Engineer: The target is nitric oxide dioxygenase from Hyphomicrobiales.

Its sequence: MDAVQQELVQTTFARLAAMPEVAGALFYERLFATNPNFRPLFRNNMRIQGVKLMTMLAMVVYNLPALDQLSPAIHDLAVPHVEYGVKLADYDAVREALLWTLEQALGEDLTPAVREAWTVCYDELAGEMKAAAGV

The starting minibinder, 79 residues long: SYFLNYFFKMLELFLKLLGITPEQFEEQLKKHPDLGDKFKEILRQAQNADDGDRQRNFDILADLYENVVDVHQKLEAEQ

Co-folded model of the target and the binder:
């Protein structure tokens, strides 16, 4: 993703960063509404899951261009959710829930350019997660 | 350990994301002993972290992020 897209993602992400429980609640509400089979895969309470989601997004959003340059241990830290039972075939469901959450949080500020930037960001993350899973 | 270096880079990032200066962070930790004691334990865990224990290291960073959010909430209450 280019520098303009990185800035759009970082700027809009910062708007959610102070309320990780709210962002997480929106995300998991949507994910489970559209994919009820995911509910048993998440064992932490949903408040903790929201904080973990936002931690992972912060690591990705602000380190994505340098992700390949991190040590193997820190690189694997950026992709911990693969190990929580999210299957590779389910990345489309996660993308939809993430974009829906952003739409709720940003409203009209989720312009086509911002939406595209987040889509590119997510697809790059999904590519890293597929590679880490050993496909 | 390089996780400890990354831990401090992530602390700086979380503070910046929430508009908290390092000075404000330190002041709030002193002002609120529950938050300060939590940070000390998180830091102790990071200092003793096994660089290869990916899940534990992620959980340390998530605890750190939550601690910074709690400080942000204290600062907002002071306006």
């Amino acid at each position: 993703m280019d520098a303009v897209q990185q800035e759009l993602v970082q700027t809009t992400f910062a708007r959610l960063a102070a309320m990780p429980e709210v962002a997480g609640a929106l995300f998991y509400e949507r994910l489970f509404a559209t994919n009820p089979n995911f509910r048993p895969l998440f064992r932490n309470n949903m408040r903790i899951q929201g904080v973990k989601l936002m931690t992972m997004l912060a690591m990705v959003v602000y380190n994505l261009p340098a992700l390949d340059q991190l040590s193997p241990a820190i690189h694997d830290l950026a992709v911990p959710h693969v190990e929580y039972g999210v299957k590779l075939a389910d990345y489309d469901a996660v993308r939809e829930a993430l974009l829906w959450t952003l739409e709720q949080a940003l409203g009209e500020d989720l312009t086509p350019a911002v939406r595209e930037a987040w889509t590119v960001c997510y697809d790059e993350l999904a590519g890293e997660m597929k590679a880490a899973a050993g496909v | 350990s390089y996780f400890l270096n990354y831990f401090f880079k992530m602390l700086e990032l979380f503070l910046k994301l929430l508009g908290i200066t390092p000075e404000q962070f330190e002041e709030q930790l002193k002002k609120h002993p529950d938050l300060g004691d939590k940070f000390k334990e998180i830091l102790r865990q990071a200092q003793n972290a096994d660089d290869g224990d990916r899940q534990r290291n992620f959980d340390i960073l998530a605890d750190l992020y939550e601690n910074v959010v709690d400080v942000h909430q204290k600062l907002e209450a002071e306006q």

What is the site like?

Analyst: It is a largely helical surface, with nonpolar side chains flanked by charged ones, met by the binder's first and fourth helices. Every structure and outcome here is computed, and none is measured. Each trial mutates the best binder so far, called the parent, and is compared with it.

Engineer: What happens with lysine in place of Arg54 and serine in place of Phe58?

Analyst: A large predicted loss, with no reliable pose. In the parent's fourth helix, Arg54 forms a salt bridge with target Asp76, while Phe58 lies against target Lys52, Thr55, Met56 and Met59. Lysine keeps the charge, but serine gives up a broad nonpolar face. Either change could contribute.

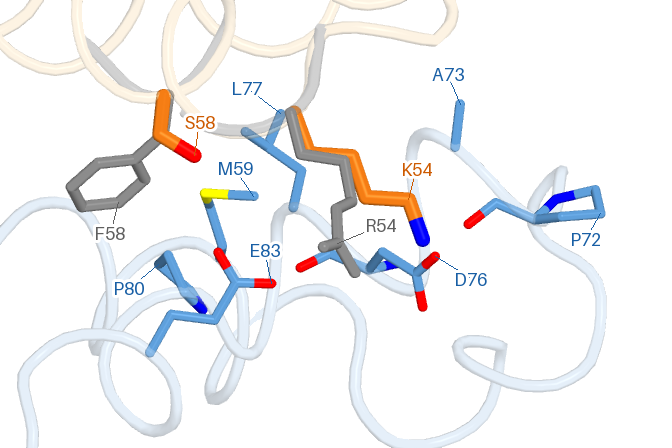
Lys54 and Ser58 on the parent's pose near target Met59 and Asp76, with old side chains gray, new ones orange and target residues blue. In every panel, a dashed line is a polar contact in that particular model; the text follows the consensus of the predictions, so the two can differ.

Engineer: And histidine in place of Met10, tryptophan in place of Gln55 and methionine in place of Val69?

Analyst: The modelled interface deteriorates sharply, and the binder's placement becomes uncertain. First-helix Met10 normally meets target Met59, Val69 meets target Pro20, and Gln55 has no steady partner. Polar histidine may suit that methionine poorly, though its effect isn't isolated.

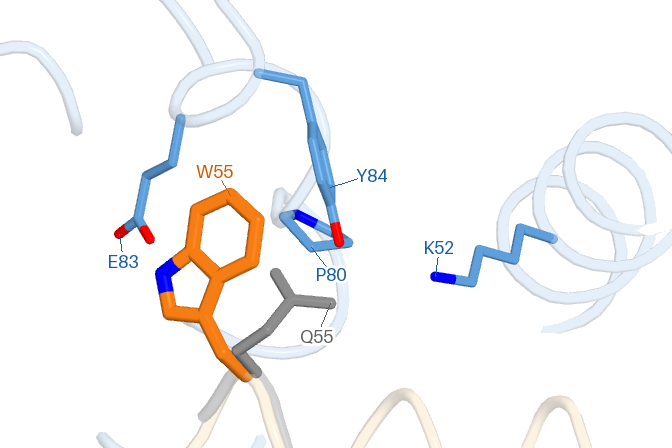
Trp55 on the parent's pose near target Lys52, Pro80 and Tyr84.

Engineer: How about phenylalanine in place of Met10, methionine in place of Asp59 and histidine in place of Tyr65?

Analyst: That underperforms badly in silico, without a dependable pose. It removes Asp59's salt bridge to target Lys52 and reshapes the side chain facing target Met59. Histidine may also be too short to reproduce Tyr65's hydrogen bond to the backbone of target Ala17.

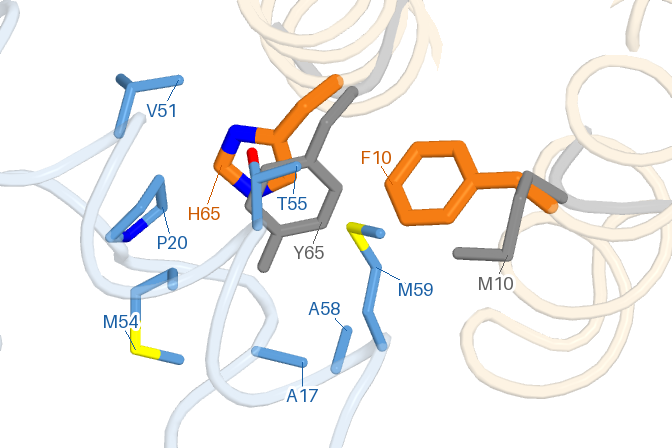
His65 and Phe10 on the parent's pose near target Ala17, Met54 and Met59.

Engineer: What about methionine in place of Leu17, valine in place of Leu18 and histidine in place of Glu66?

Analyst: These are predicted to impair binding severely, and no clear pose emerges. The parent's two leucines cover target Phe13, Ala14, Ala17, Ala18 and Tyr62, while Glu66 pairs with target Arg47. Disturbed packing and the missing charge could both matter.

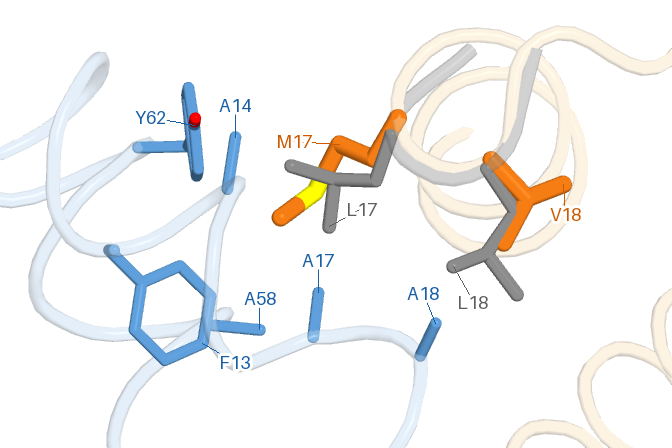
Met17 and Val18 on the parent's pose near target Phe13, Ala17 and Ala18.

Engineer: Take arginine in place of Tyr2 and phenylalanine in place of Tyr65.

Analyst: The pair gives a predicted loss. Phe65 still touches target Pro20 and Met54, but lacks the hydroxyl that bonds to the backbone of target Ala17. That is a plausible cost, although Arg2 also gives up Tyr2's faint contact with target Ser71 and Ile74.

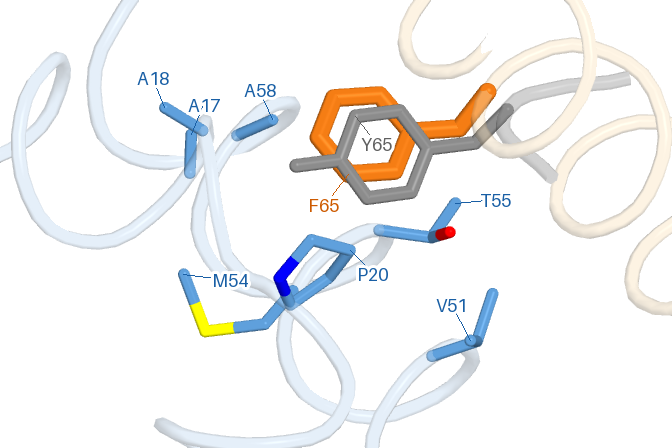
Phenylalanine in place of Tyr65, near target Ala17, Pro20 and Met54.

Engineer: What follows from glutamate in place of Phe58 and phenylalanine in place of His72?

Analyst: The modelled interface deteriorates. Glu58 touches target Leu77 instead of the methionine-rich patch, which probably disfavors a charge, and binder Arg54 loses its salt bridge. Phe72 settles against target Ala18 and binder Tyr6 reaches target Leu77, apparently without compensating.

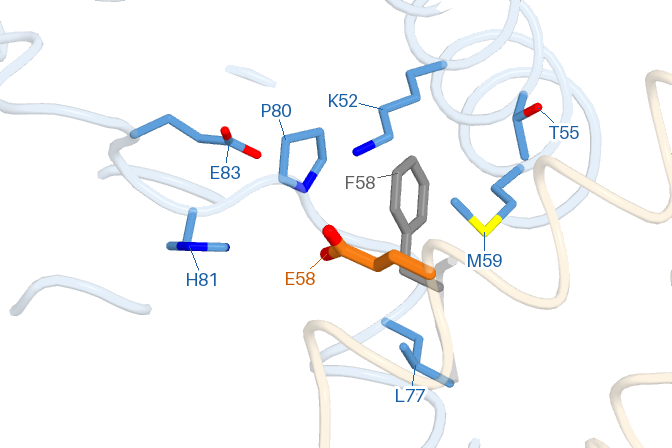
Glutamate in place of Phe58, near target Lys52, Met59 and Leu77.

Engineer: And threonine in place of Tyr2 with leucine in place of Arg54?

Analyst: The predicted loss is large, with no trustworthy pose. Leucine cannot form a salt bridge with target Asp76. Since Tyr2 only grazes the target, losing arginine seems the likelier cause, but the mutations aren't separated.

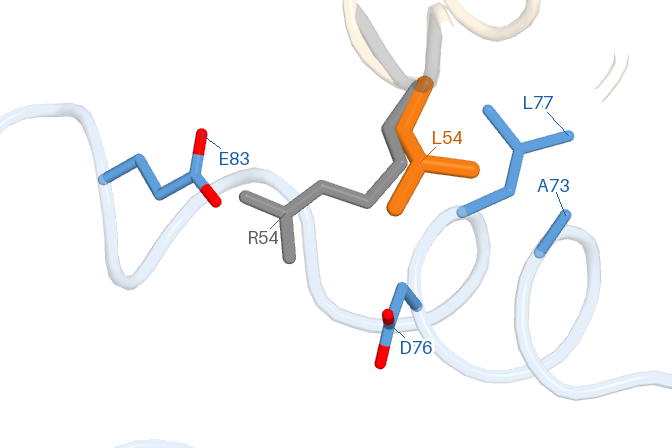
Leu54 on the parent's pose near target Asp76 and Leu77.

Engineer: How does the binder fare with alanine in place of Leu61 and aspartate in place of Glu66?

Analyst: It underperforms by a wide margin in silico, and its position is unresolved. Both fourth-helix side chains shorten, so alanine may leave a gap beside target Met59, and aspartate may struggle to reach target Arg47.

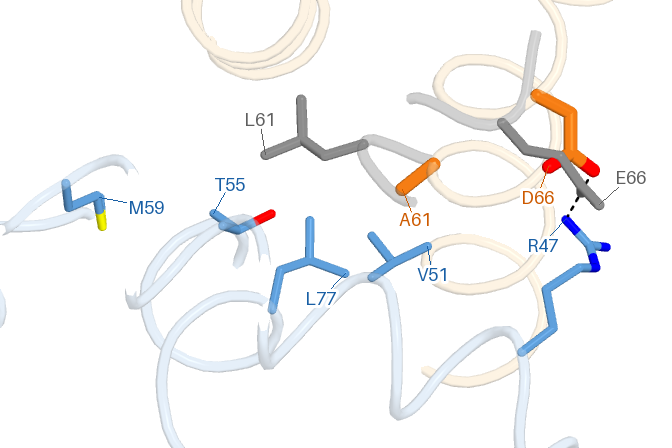
Ala61 and Asp66 near target Arg47 and Met59.

Engineer: Consider tyrosine in place of Leu18, tryptophan in place of Asp59 and aspartate in place of Glu66.

Analyst: Together they are predicted to impair binding greatly, leaving no convincing pose. Tyrosine may crowd target Ala17 and Ala18. Meanwhile, target Lys52 loses its acidic partner, and target Arg47 is offered a shorter one.

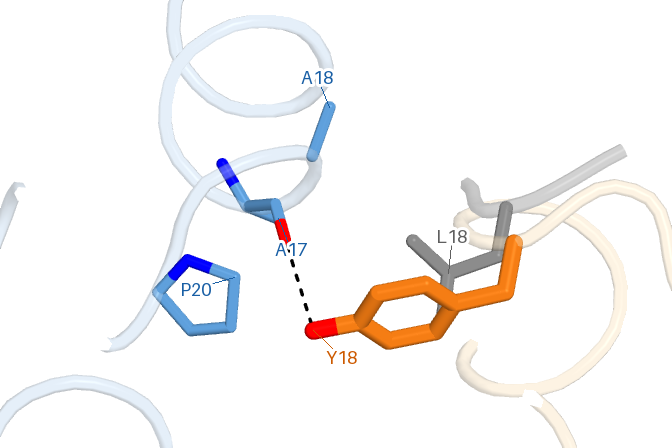
Tyrosine in place of Leu18, near target Ala17, Ala18 and Pro20.

Engineer: What about tryptophan in place of Asn57 and isoleucine in place of Val69?

Analyst: A large predicted gain, and both mutations enter the parent. Isoleucine's extra carbon may help, since it touches target Ala18 as well as Pro20. Trp57 has no steady contact, whereas Asn57 meets target Leu77. Binder Asp70 gains a salt bridge to target Arg47, while binder Arg54 loses its own and binder Tyr65 leaves target Pro20. Neither mutation can yet take the credit.

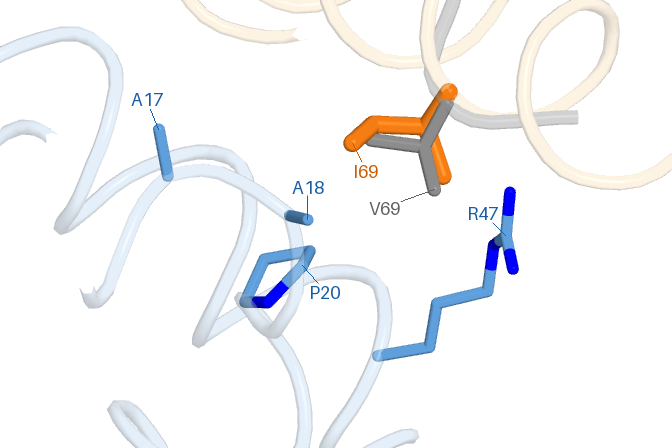
Isoleucine in place of Val69, near target Ala18, Pro20 and Arg47.

Engineer: And valine in place of Ile69, asparagine in place of Asp70 and arginine in place of Gln73?

Analyst: This underperforms the parent in silico. Val69 no longer reaches target Ala18, and neutral Asn70 drops the bridge to target Arg47. Arg73 pairs with target Glu21, and binder Arg54 recovers its bridge, but these and other added contacts seem insufficient.

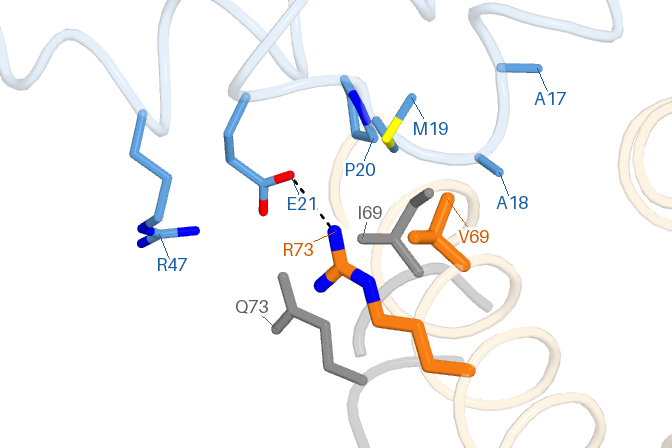
Val69 and Arg73 near target Ala18, Pro20 and Glu21.

Engineer: What comes of phenylalanine in place of Leu13 and valine in place of Leu17?

Analyst: Predicted binding is about unchanged, so the parent stays. In the first helix, Phe13 extends beyond target Tyr62 to Ala58 and Val61. The smaller Val17 keeps target Phe13 and Ala14 but loses target Ala17 and Tyr62. Added and lost packing may cancel.

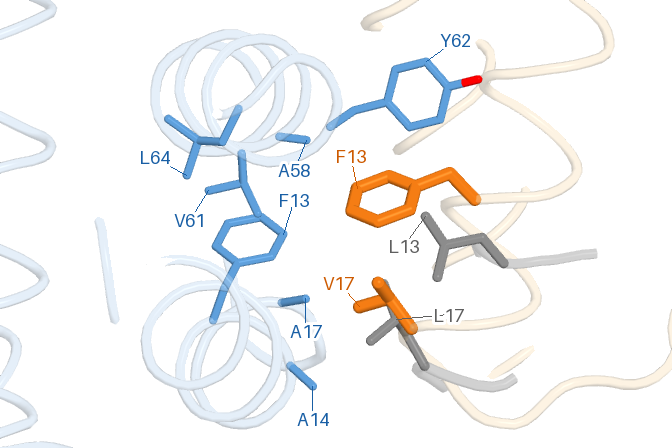
Binder Phe13 and Val17 near target Phe13, Val61 and Tyr62.

Engineer: Take those again, phenylalanine in place of Leu13 and valine in place of Leu17, with asparagine in place of Trp57.

Analyst: The modelled interface improves, and all three carry forward. Binder Phe13 meets target Ala58 and Tyr62, Val17 keeps target Phe13 and Ala14, and Asn57 regains target Leu77. Only position 57 differs from the previous trial, so asparagine is favored here, perhaps for that contact. This suggests that Ile69 accounts for the earlier gain.

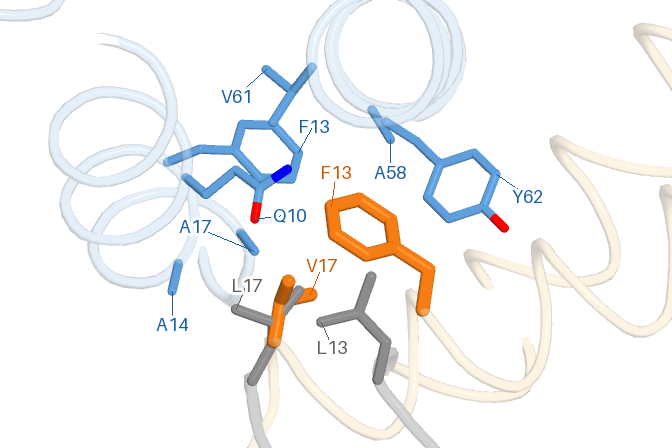
Binder Phe13 and Val17 near target Ala14, Ala58 and Tyr62.

Engineer: How about asparagine in place of Arg54, tryptophan in place of Phe58 and threonine in place of Ala62?

Analyst: They bring a large predicted loss. In this parent, Arg54 hydrogen-bonds to target His81 and the backbone of target Asp76, and the shorter Asn54 makes neither bond. Trp58 keeps the target methionines but loses target Lys52 and Thr55, while Thr62 shifts from target Thr55 to Val51 and Lys52. Added bulk may unseat the helix.

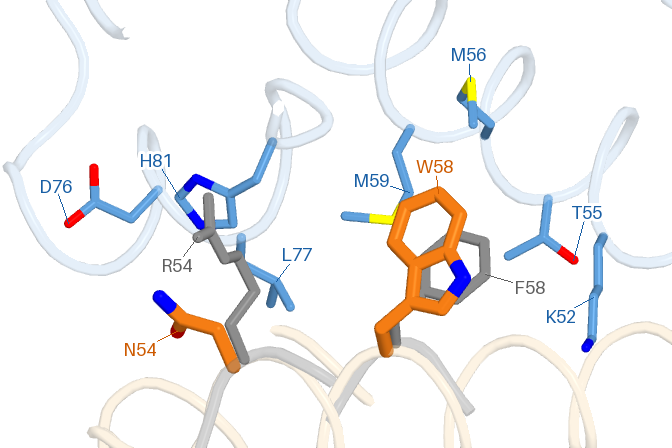
Trp58 and Asn54 near target Met56, Met59, Asp76 and His81.

Engineer: And phenylalanine in place of Tyr6, serine in place of Arg54 and arginine in place of His72?

Analyst: That combination is predicted to impair binding. Without a hydroxyl, Phe6 loses the hydrogen bond to target Asn63, and it also leaves target Ile74 and Leu77. Ser54 lacks arginine's hydrogen bonds, while Arg72, like histidine, only brushes target Ala18. Positions 6 and 54 are the likelier causes.

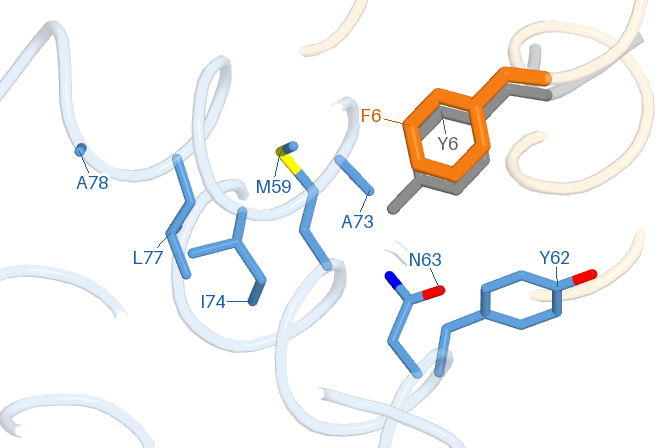
Phenylalanine in place of Tyr6, near target Met59, Asn63 and Ile74.

Engineer: What about valine in place of Phe14, asparagine in place of Leu61 and leucine in place of Tyr65?

Analyst: The modelled interface deteriorates severely, with no credible pose. The parent's Phe14 rests on target Ala58, Leu61 covers target Met59, and Tyr65 bonds to the target backbone. Smaller or more polar replacements probably weaken the packing, and leucine cannot supply that bond.

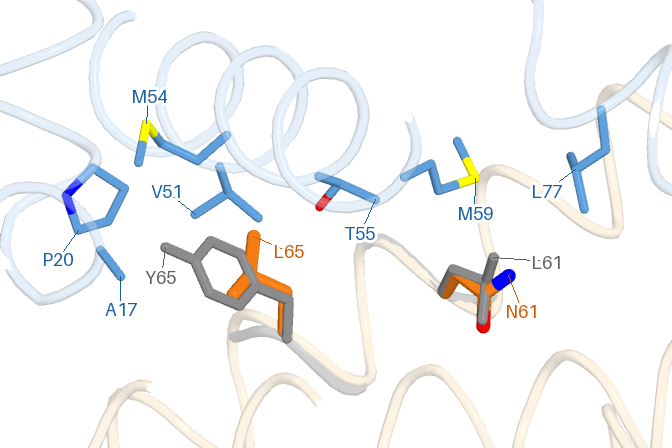
Leu65 and Asn61 on the parent's pose near target Ala17, Met54 and Met59.

Engineer: Which design ranks highest overall?

Analyst: The one with phenylalanine in place of Leu13, valine in place of Leu17 and isoleucine in place of Val69. It far outperforms the start in silico, with a confidently modelled interface.

Its sequence: SYFLNYFFKMLEFFLKVLGITPEQFEEQLKKHPDLGDKFKEILRQAQNADDGDRQRNFDILADLYENVIDVHQKLEAEQ

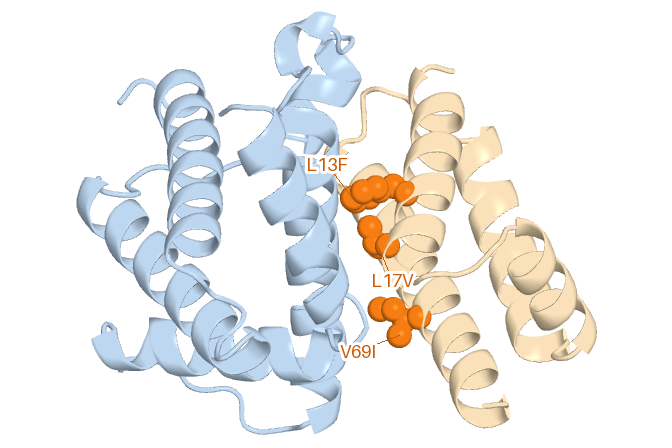
The whole complex, with the target pale blue, the binder pale orange and side chains that differ from the start as orange spheres.

Engineer: What does this target want from a binder?

Analyst: The predictions favor a nonpolar center, with binder Met10, Phe58 and Leu61 around target Met59, binder Phe13 and Phe14 at target Ala58, and a small Ala62 against target Thr55. Aliphatic side chains at binder positions 17, 18 and 69 cover the target's stretch from Phe13 to Pro20, with isoleucine apparently preferred at 69.

Around that center, they favor hydrogen bonds from binder Tyr6, Tyr65 and Arg54, asparagine over tryptophan at 57, and acidic Glu66 and Asp70 facing target Arg47. They disfavor polar residues in the center, removing those tyrosine hydroxyls, and shortening Arg54 or Glu66. Because the mutations come in groups, most of these individual preferences remain inferences.